# Side-chain replacements in a minibinder against a Paenibacillus immunity protein

The target is an immunity protein 63 domain-containing protein from Paenibacillus. Its site spans helices, strands and loops, mixing aromatic and aliphatic side chains with charged ones.

Target sequence: MKTQAQYIEQLHSLLQRTSLLKEEYIDYITNPFMSSFREDFAPFVELTATGYRLQMYERGQNVFTKMIYDEDAMLYWILAYTIELVTHIRLLRKYKVDNKTSFLTYDEQLVAEWQHDQTQIFDAIGGIYAQWWHEKGKRADIESI

Starting binder sequence: SREKKLAFAEKVIRLAKEHVKGESPKEVERVFGKIFIILHILYGEPEYLKLVVREKNEFLRSQ

The predicted pose of the binder on its target:
Amino acid sequence: MKTQAQYIEQLHSLLQRTSLLKEEYIDYITNPFMSSFREDFAPFVELTATGYRLQMYERGQNVFTKMIYDEDAMLYWILAYTIELVTHIRLLRKYKVDNKTSFLTYDEQLVAEWQHDQTQIFDAIGGIYAQWWHEKGKRADIESI
Amino acid sequence: SREKKLAFAEKVIRLAKEHVKGESPKEVERVFGKIFIILHILYGEPEYLKLVVREKNEFLRSQ
Repeated sequence: MKTQAQYIEQLHSLLQRTSLLKEEYIDYITNPFMSSFREDFAPFVELTATGYRLQMYERGQNVFTKMIYDEDAMLYWILAYTIELVTHIRLLRKYKVDNKTSFLTYDEQLVAEWQHDQTQIFDAIGGIYAQWWHEKGKRADIESI
Repeated sequence: SREKKLAFAEKVIRLAKEHVKGESPKEVERVFGKIFIILHILYGEPEYLKLVVREKNEFLRSQ
């Protein structure tokens, strides 16, 4: 089992292959491993003797806990989370939507555009992560809680 | 199941509303933004995304 720092470095090396900028994603791949930096509604990952405990809390209440035993499945979850956040921010910026007076509609066309952007990023990462992004059954299994 | 997904979505929306009660609109946007992303990762269906956006907007109007 690698250290937290080694996993962060590994996620960074994967994302360097993509069009994403370090400043866009660095907090999303770092913060889940920082046990002293727990935000409400933010995922964090504990390294245990048997695997990886993915958790989320809100004001002391457990929102979910998911045990992940495969290293690549854990990394995939963090990648999916990070890519989702960054591509959503890019969509908001592209359509000049603010959080005060205008909102995305999230119709089928927009969701398809969003998923297309995510797909291009996963394809640039390649390997098993791109493979799993395209495999509906495996993807659903990894992402479910 | 669809029932479990909806129950989870309702849970996280309730927790978000409890968190941001009496907080600034900026904090409301920050917290609802987090649950919006989590629900999209977990479920990927437009109905849950639309639900979160609607509940956020109604909450902001009620304050």

The binder has 63 residues in three helices. Each variant is made from the incumbent, the best design so far, and compared with it. All structures and outcomes are computed predictions, untested by experiment.

## 1. Binder Lys11 and Lys34

This variant changes lysine 11 to asparagine and lysine 34 to tyrosine. Lys11 hydrogen-bonds to the backbone of target Asn62, while Lys34 meets target Glu39 through a salt bridge, the Asp40 backbone and Phe41.

The pair produces looser predicted binding than the incumbent. No reliable pose emerges, possibly because both lysines' polar contacts are disrupted.

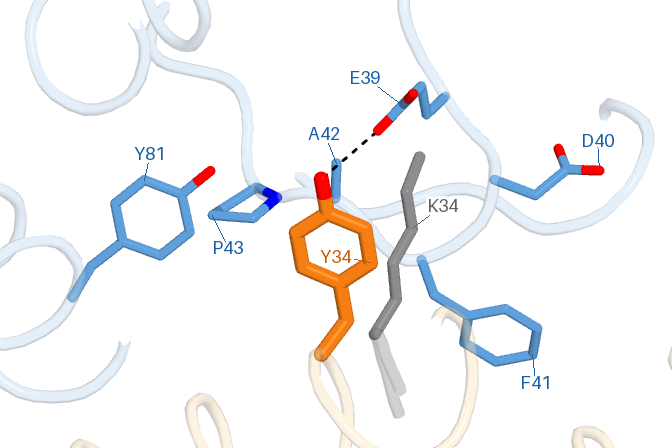
Lysine 34 to tyrosine near target Glu39, Asp40 and Phe41, with the old side chain gray, the new orange and target residues blue. Dashes in these pictures mark polar contacts in a single prediction; the text counts only contacts that most of the models share.

## 2. Binder Phe36 and Ile38

The replacements are phenylalanine 36 to isoleucine and isoleucine 38 to serine. Phe36 rests against target Tyr106 and Trp114, and Ile38 against target Met56.

Together they are expected to lower affinity. The binder's placement is uncertain, but a small, polar serine would plausibly cover Met56 poorly.

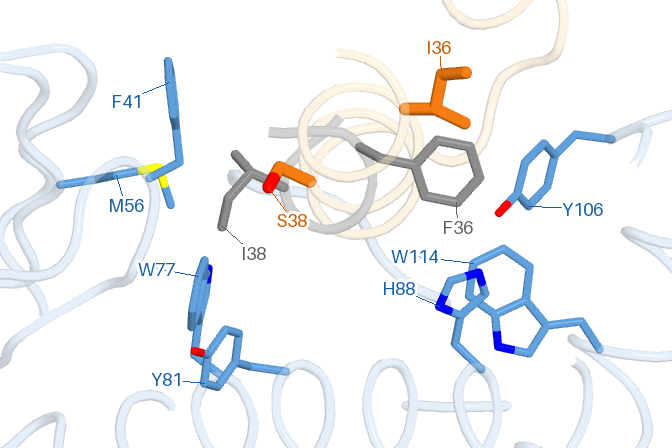
Phenylalanine 36 to isoleucine and isoleucine 38 to serine, with target Met56, Tyr106 and Trp114.

## 3. Binder Glu18 and Val53

Glutamate 18 to glutamine accompanies valine 53 to phenylalanine. The original residues only graze target Arg59 and Tyr106, respectively.

Interaction with the target is predicted to be disfavoured. The complex is poorly defined, and such marginal contacts do not explain the loss.

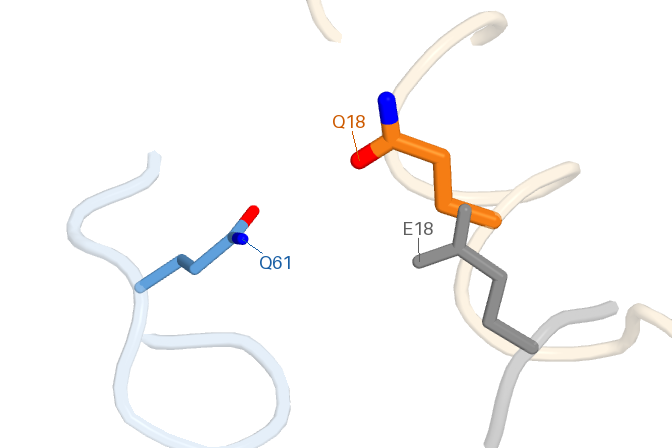
Glutamate 18 to glutamine beside target Gln61.

## 4. Binder Ile37 and Asn57

This variant combines isoleucine 37 to tryptophan with asparagine 57 to isoleucine. Ile37 nestles among target Glu84, Leu85, His88 and Trp114, whereas Asn57 has no persistent target partner.

The binder is predicted to underperform the incumbent. It has no dependable pose, and tryptophan may be too large for the space Ile37 fills.

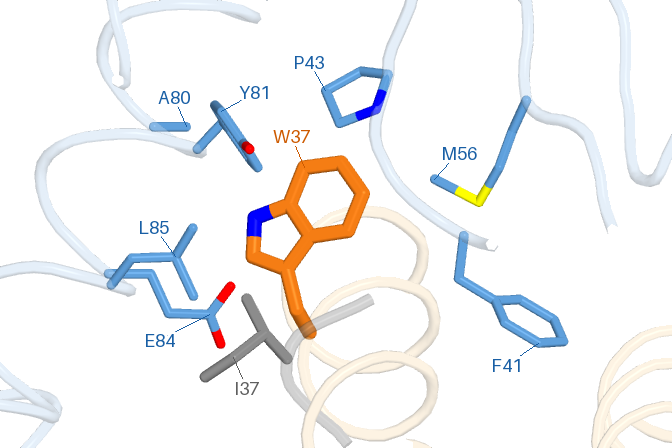
Isoleucine 37 to tryptophan, with target Tyr81, Glu84 and Leu85.

## 5. Binder Ile35 and His40

The replacements are isoleucine 35 to arginine and histidine 40 to lysine. Ile35 lies against target Phe41, while His40 hydrogen-bonds to target Glu84 and touches Trp114.

Modelled binding is looser, with no clear bound arrangement. Putting a charge against the Phe41 ring is one plausible cost.

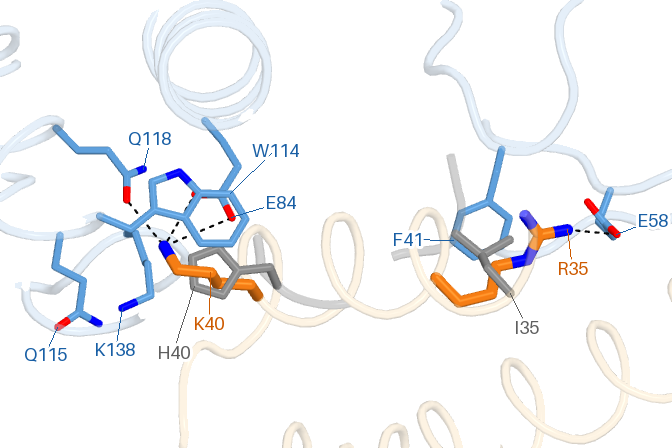
Isoleucine 35 to arginine and histidine 40 to lysine, with target Phe41, Glu84 and Trp114.

## 6. Binder Ala16 and Lys34

Alanine 16 to valine is paired with lysine 34 to tyrosine. Ala16 brushes target Phe41, and Lys34 engages the target loop from Glu39 to Phe41.

Affinity is expected to fall, and the pose is unresolved. Both variants carrying Tyr34 lose ground, suggesting that this acidic loop prefers lysine, although neither isolates the replacement.

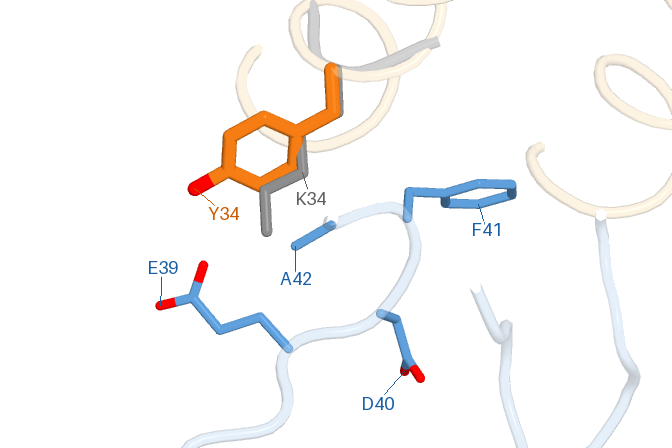
Lysine 34 to tyrosine, overlaid on the earlier design's pose, with target Glu39, Asp40 and Phe41.

## 7. Binder Glu18 and Lys56

This variant changes glutamate 18 to tryptophan and lysine 56 to tryptophan. Glu18 just reaches target Arg59, and Lys56 makes no lasting target contact.

The computed interaction is disfavoured. No trustworthy pose results, and the sparse original contacts leave the cause open.

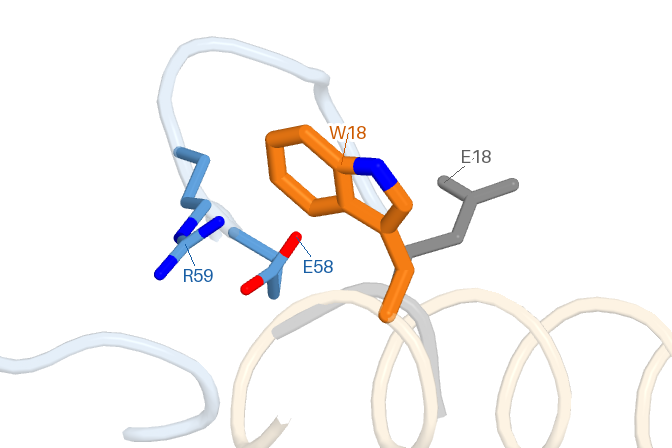
Glutamate 18 to tryptophan, overlaid on the earlier design's pose, with target Glu58 and Arg59.

## 8. Binder Phe36

The sole replacement is phenylalanine 36 to isoleucine, at a helix 2 position touching target Tyr106 and Trp114.

This binder is predicted to outbind the incumbent and takes its place. Ile36 keeps the Tyr106 contact, and binder Leu15 gains one with target Gln61. A compact, branched side chain may fit better beside the target's rings. The result also points to Ser38 as the liability in variant 2.

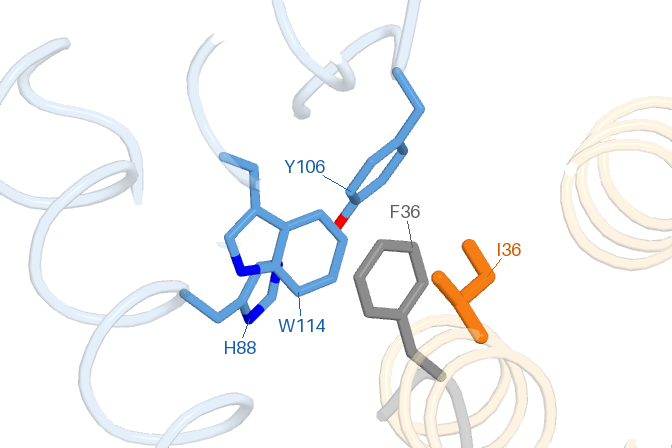
Phenylalanine 36 to isoleucine, with target His88, Tyr106 and Trp114.

## 9. Binder Glu18 and Tyr43

Glutamate 18 to phenylalanine accompanies tyrosine 43 to glutamate. Glu18 skims target Arg59 and Gln61, while Tyr43 has no consistent target contact.

The pair produces far looser predicted binding and no credible pose. The contacts do not account for so large an effect.

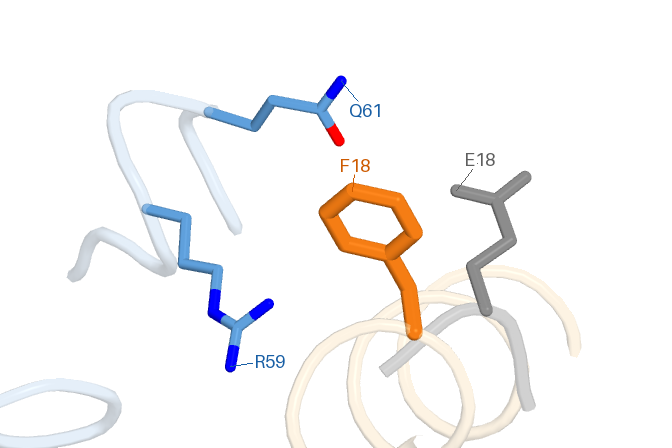
Glutamate 18 to phenylalanine beside target Arg59 and Gln61.

## 10. Binder Leu15 and Ile41

The replacements are leucine 15 to valine and isoleucine 41 to arginine. Leu15 touches target Gln61, and Ile41 sits against target Tyr81 and Glu84.

They are expected to lower affinity, and the binder cannot be placed reliably. Despite the nearby glutamate, position 41 may need nonpolar packing more than a positive charge.

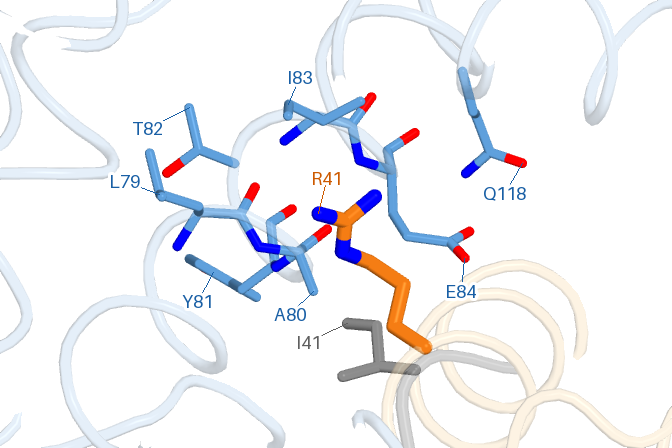
Isoleucine 41 to arginine, overlaid on the earlier design's pose, with target Ala80, Tyr81 and Glu84.

## 11. Binder Ile37 and His40

This variant combines isoleucine 37 to glutamate with histidine 40 to tyrosine. Ile37 contacts target Glu84, Leu85, His88 and Trp114, and His40 hydrogen-bonds to that same glutamate.

Interaction is predicted to be strongly disfavoured, with no settled pose. A likely contributor is the burial of a new negative charge beside Glu84.

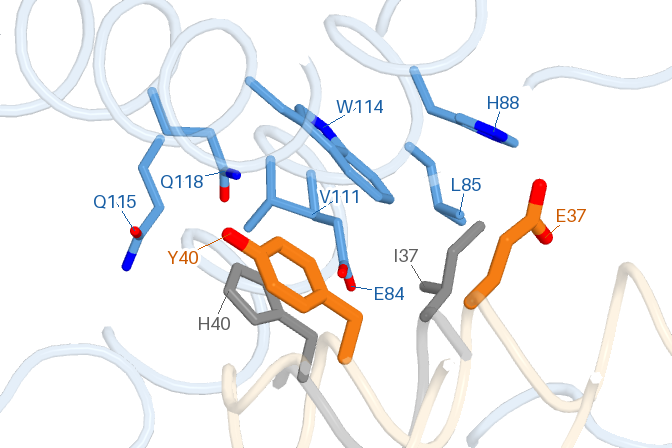
Isoleucine 37 to glutamate and histidine 40 to tyrosine, with target Glu84, Leu85, His88 and Trp114.

## 12. Binder Ile41 and Leu42

Isoleucine 41 to leucine is paired with leucine 42 to phenylalanine. Ile41 meets target Tyr81 and Glu84, while Leu42 only grazes target Arg139 and Ile142.

The binder is predicted to outbind the incumbent by a wide margin, and both replacements carry forward. Leu41 adds target Trp77, Ala80 and Ile142, and its backbone hydrogen-bonds to Glu84. Phe42 lies against target Phe64, Trp77, Ile142 and Ile145. Fuller coverage of this hydrophobic patch probably explains the gain, though neither replacement is tested alone.

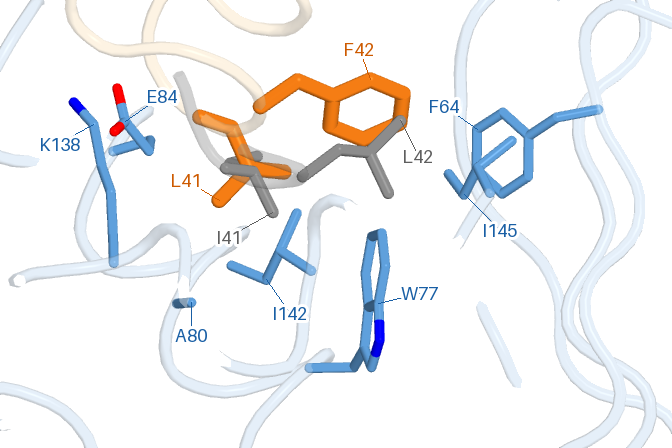
Isoleucine 41 to leucine and leucine 42 to phenylalanine, with target Phe64, Trp77, Ala80 and Ile142.

## 13. Binder Val12 and His40

The replacements are valine 12 to leucine and histidine 40 to aspartate. Val12 touches target Phe41, while His40 hydrogen-bonds to target Glu84 and Lys138 and rests on Trp114.

The pair produces tighter predicted binding, and this variant becomes the incumbent. The pose shifts, with Asp40 forming a salt bridge to target Arg139 despite lying near the like-charged Glu84. Leu12 makes only glancing contacts, but binder Phe8, Leu15 and His19 gain target Phe64, Val63 and Phe41, respectively. These gains may outweigh losses elsewhere, including binder Ile37's contact with target His88.

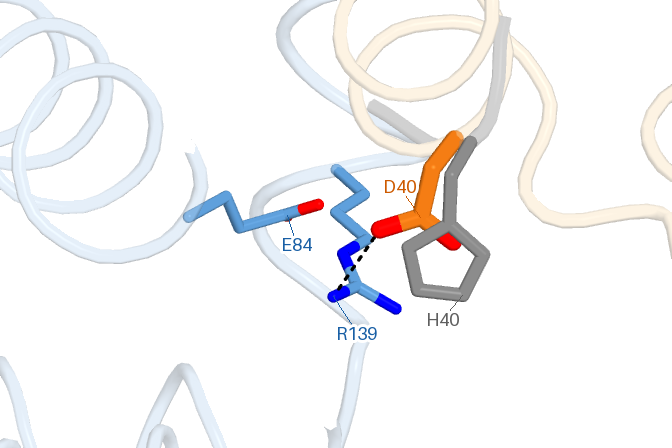
Histidine 40 to aspartate, with the old binder overlaid on the new pose beside target Glu84 and Arg139.

## 14. Binder Lys11 and Leu49

This variant changes lysine 11 to methionine and leucine 49 to valine. Lys11 lies along target Val63 and hydrogen-bonds to its backbone, and Leu49 touches target Tyr106.

Affinity is expected to remain about the same, so the incumbent stays. Met11 still touches Val63 without the hydrogen bond, while Val49 loses steady contact. Both lost interactions appear dispensable here.

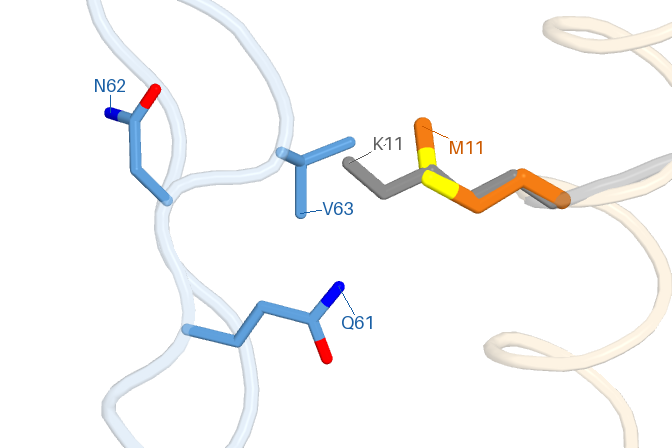
Lysine 11 to methionine beside target Gln61, Asn62 and Val63.

## 15. Binder Glu29 and Lys34

Glutamate 29 to arginine accompanies lysine 34 to isoleucine. Glu29 lies among target Leu92, Val97, Phe103 and Leu104, hydrogen-bonding to the Leu104 backbone. Lys34 bonds to the side chain and backbone of target Asp40 and touches Phe41 and Leu85.

The modelled interaction is strongly disfavoured. Arg29 instead meets target Asn99, and Ile34 meets target Tyr81. Losing polar anchors on both target loops is the likely cause.

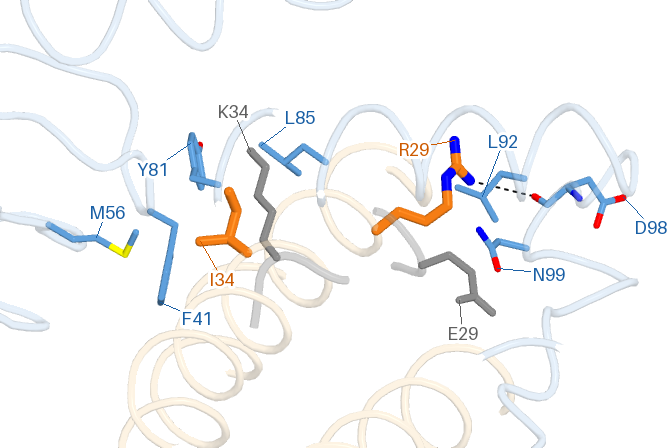
Glutamate 29 to arginine and lysine 34 to isoleucine, with target Phe41, Tyr81, Leu92 and Asn99.

## 16. Binder His19 and Leu41

The replacements are histidine 19 to phenylalanine and leucine 41 to glutamate. His19 touches target Phe41 and hydrogen-bonds to Glu58, while Leu41 covers target Trp77, Ala80 and Tyr81.

The binder is predicted to fall far short of the incumbent and lacks a reliable pose. As in variant 10, charge at position 41 may be costly, and Phe19 cannot supply histidine's hydrogen bond.

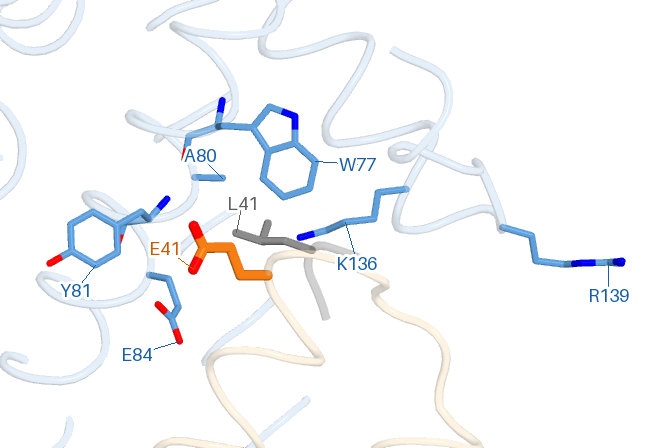
Leucine 41 to glutamate, with target Trp77, Ala80 and Tyr81.

## 17. Binder Ile36 and Leu49

This variant combines isoleucine 36 to leucine with leucine 49 to isoleucine. Both original residues touch target Tyr106, and Ile36 also meets target Trp114.

Predicted binding is looser. Both positions keep their partners, but binder Glu29 loses target Leu92 and its hydrogen bond to the Leu104 backbone. Altered branching may subtly change how the binder sits.

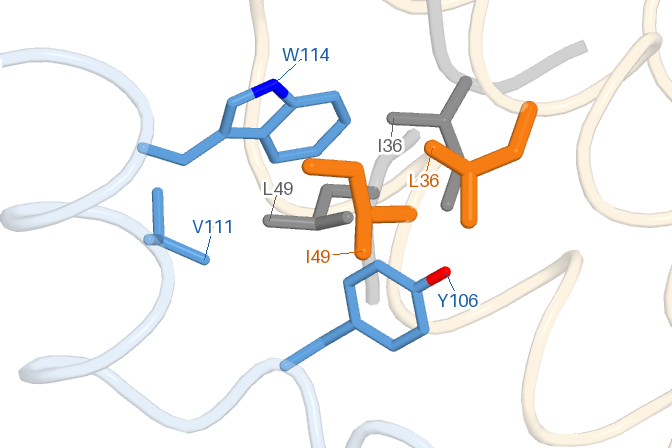
Isoleucine 36 to leucine and leucine 49 to isoleucine, with target Tyr106, Val111 and Trp114.

## 18. Binder Glu29 and Val31

Glutamate 29 to isoleucine is paired with valine 31 to leucine. Glu29 hydrogen-bonds to the backbone of target Leu104 amid nonpolar side chains, and Val31 touches target Phe41.

The pair is expected to lower affinity. Leu31 retains Phe41, but Ile29 only brushes target Lys100 and Phe103. The pose shifts, and binder Phe8 and Leu15 lose packing. The missing hydrogen bond may contribute, as may the extra bulk at position 31.

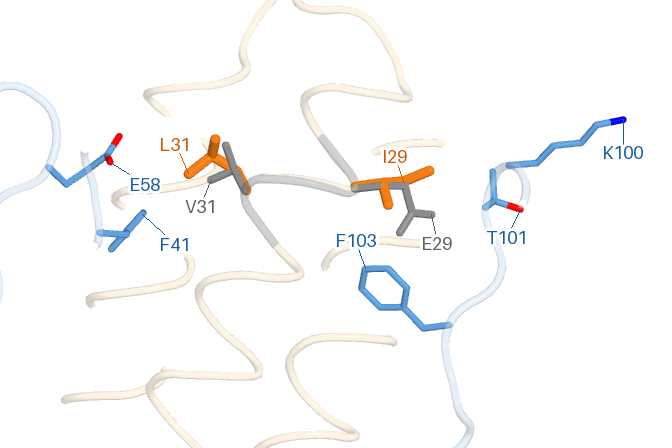
Glutamate 29 to isoleucine and valine 31 to leucine, with the old binder overlaid on the new pose near target Phe41, Lys100 and Phe103.

## The best design and what the target favours

Variant 13 is the best overall, with predicted binding far better than the start. It carries Leu12, Ile36, Asp40, Leu41 and Phe42.

Final binder sequence: SREKKLAFAEKLIRLAKEHVKGESPKEVERVFGKIIIILDLFYGEPEYLKLVVREKNEFLRSQ

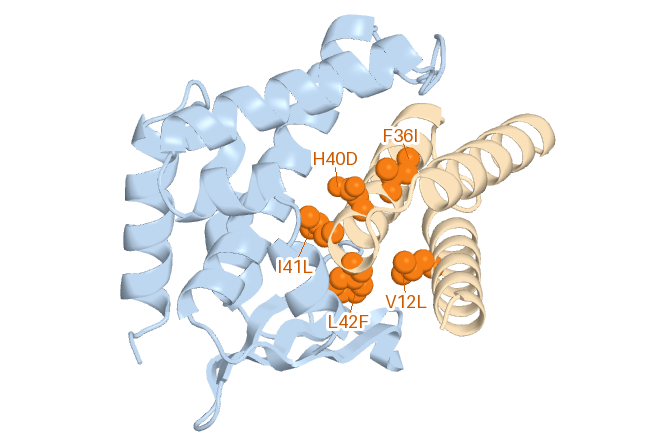
The final complex, with the target pale blue, the binder pale orange and side chains that differ from the start as orange spheres.

The predictions favour a closely fitted hydrophobic face on binder helix 2. This puts isoleucine at 36 against target Tyr106 and Trp114, at 37 against Leu85 and Trp114, and at 38 against Met56. Leucine at 41 and phenylalanine at 42 cover the patch around target Trp77, while aliphatic residues at 31 and 35, joined by Leu15 from helix 1, cover target Phe41.

Around that face, the predictions favour matched polar groups: binder Glu29 with the target Leu104 backbone, Lys34 with target Asp40, Asp40 with target Arg139, and His19 with target Glu58. Binder positions 11 and 49 appear to tolerate methionine and valine.

They disfavour charge at binder positions 35, 37 and 41, tryptophan at 37, serine at 38, and loss of the anchors at 29 and 34. Most of these preferences are inferred from paired replacements, and only isoleucine at 36 is supported by a replacement made alone.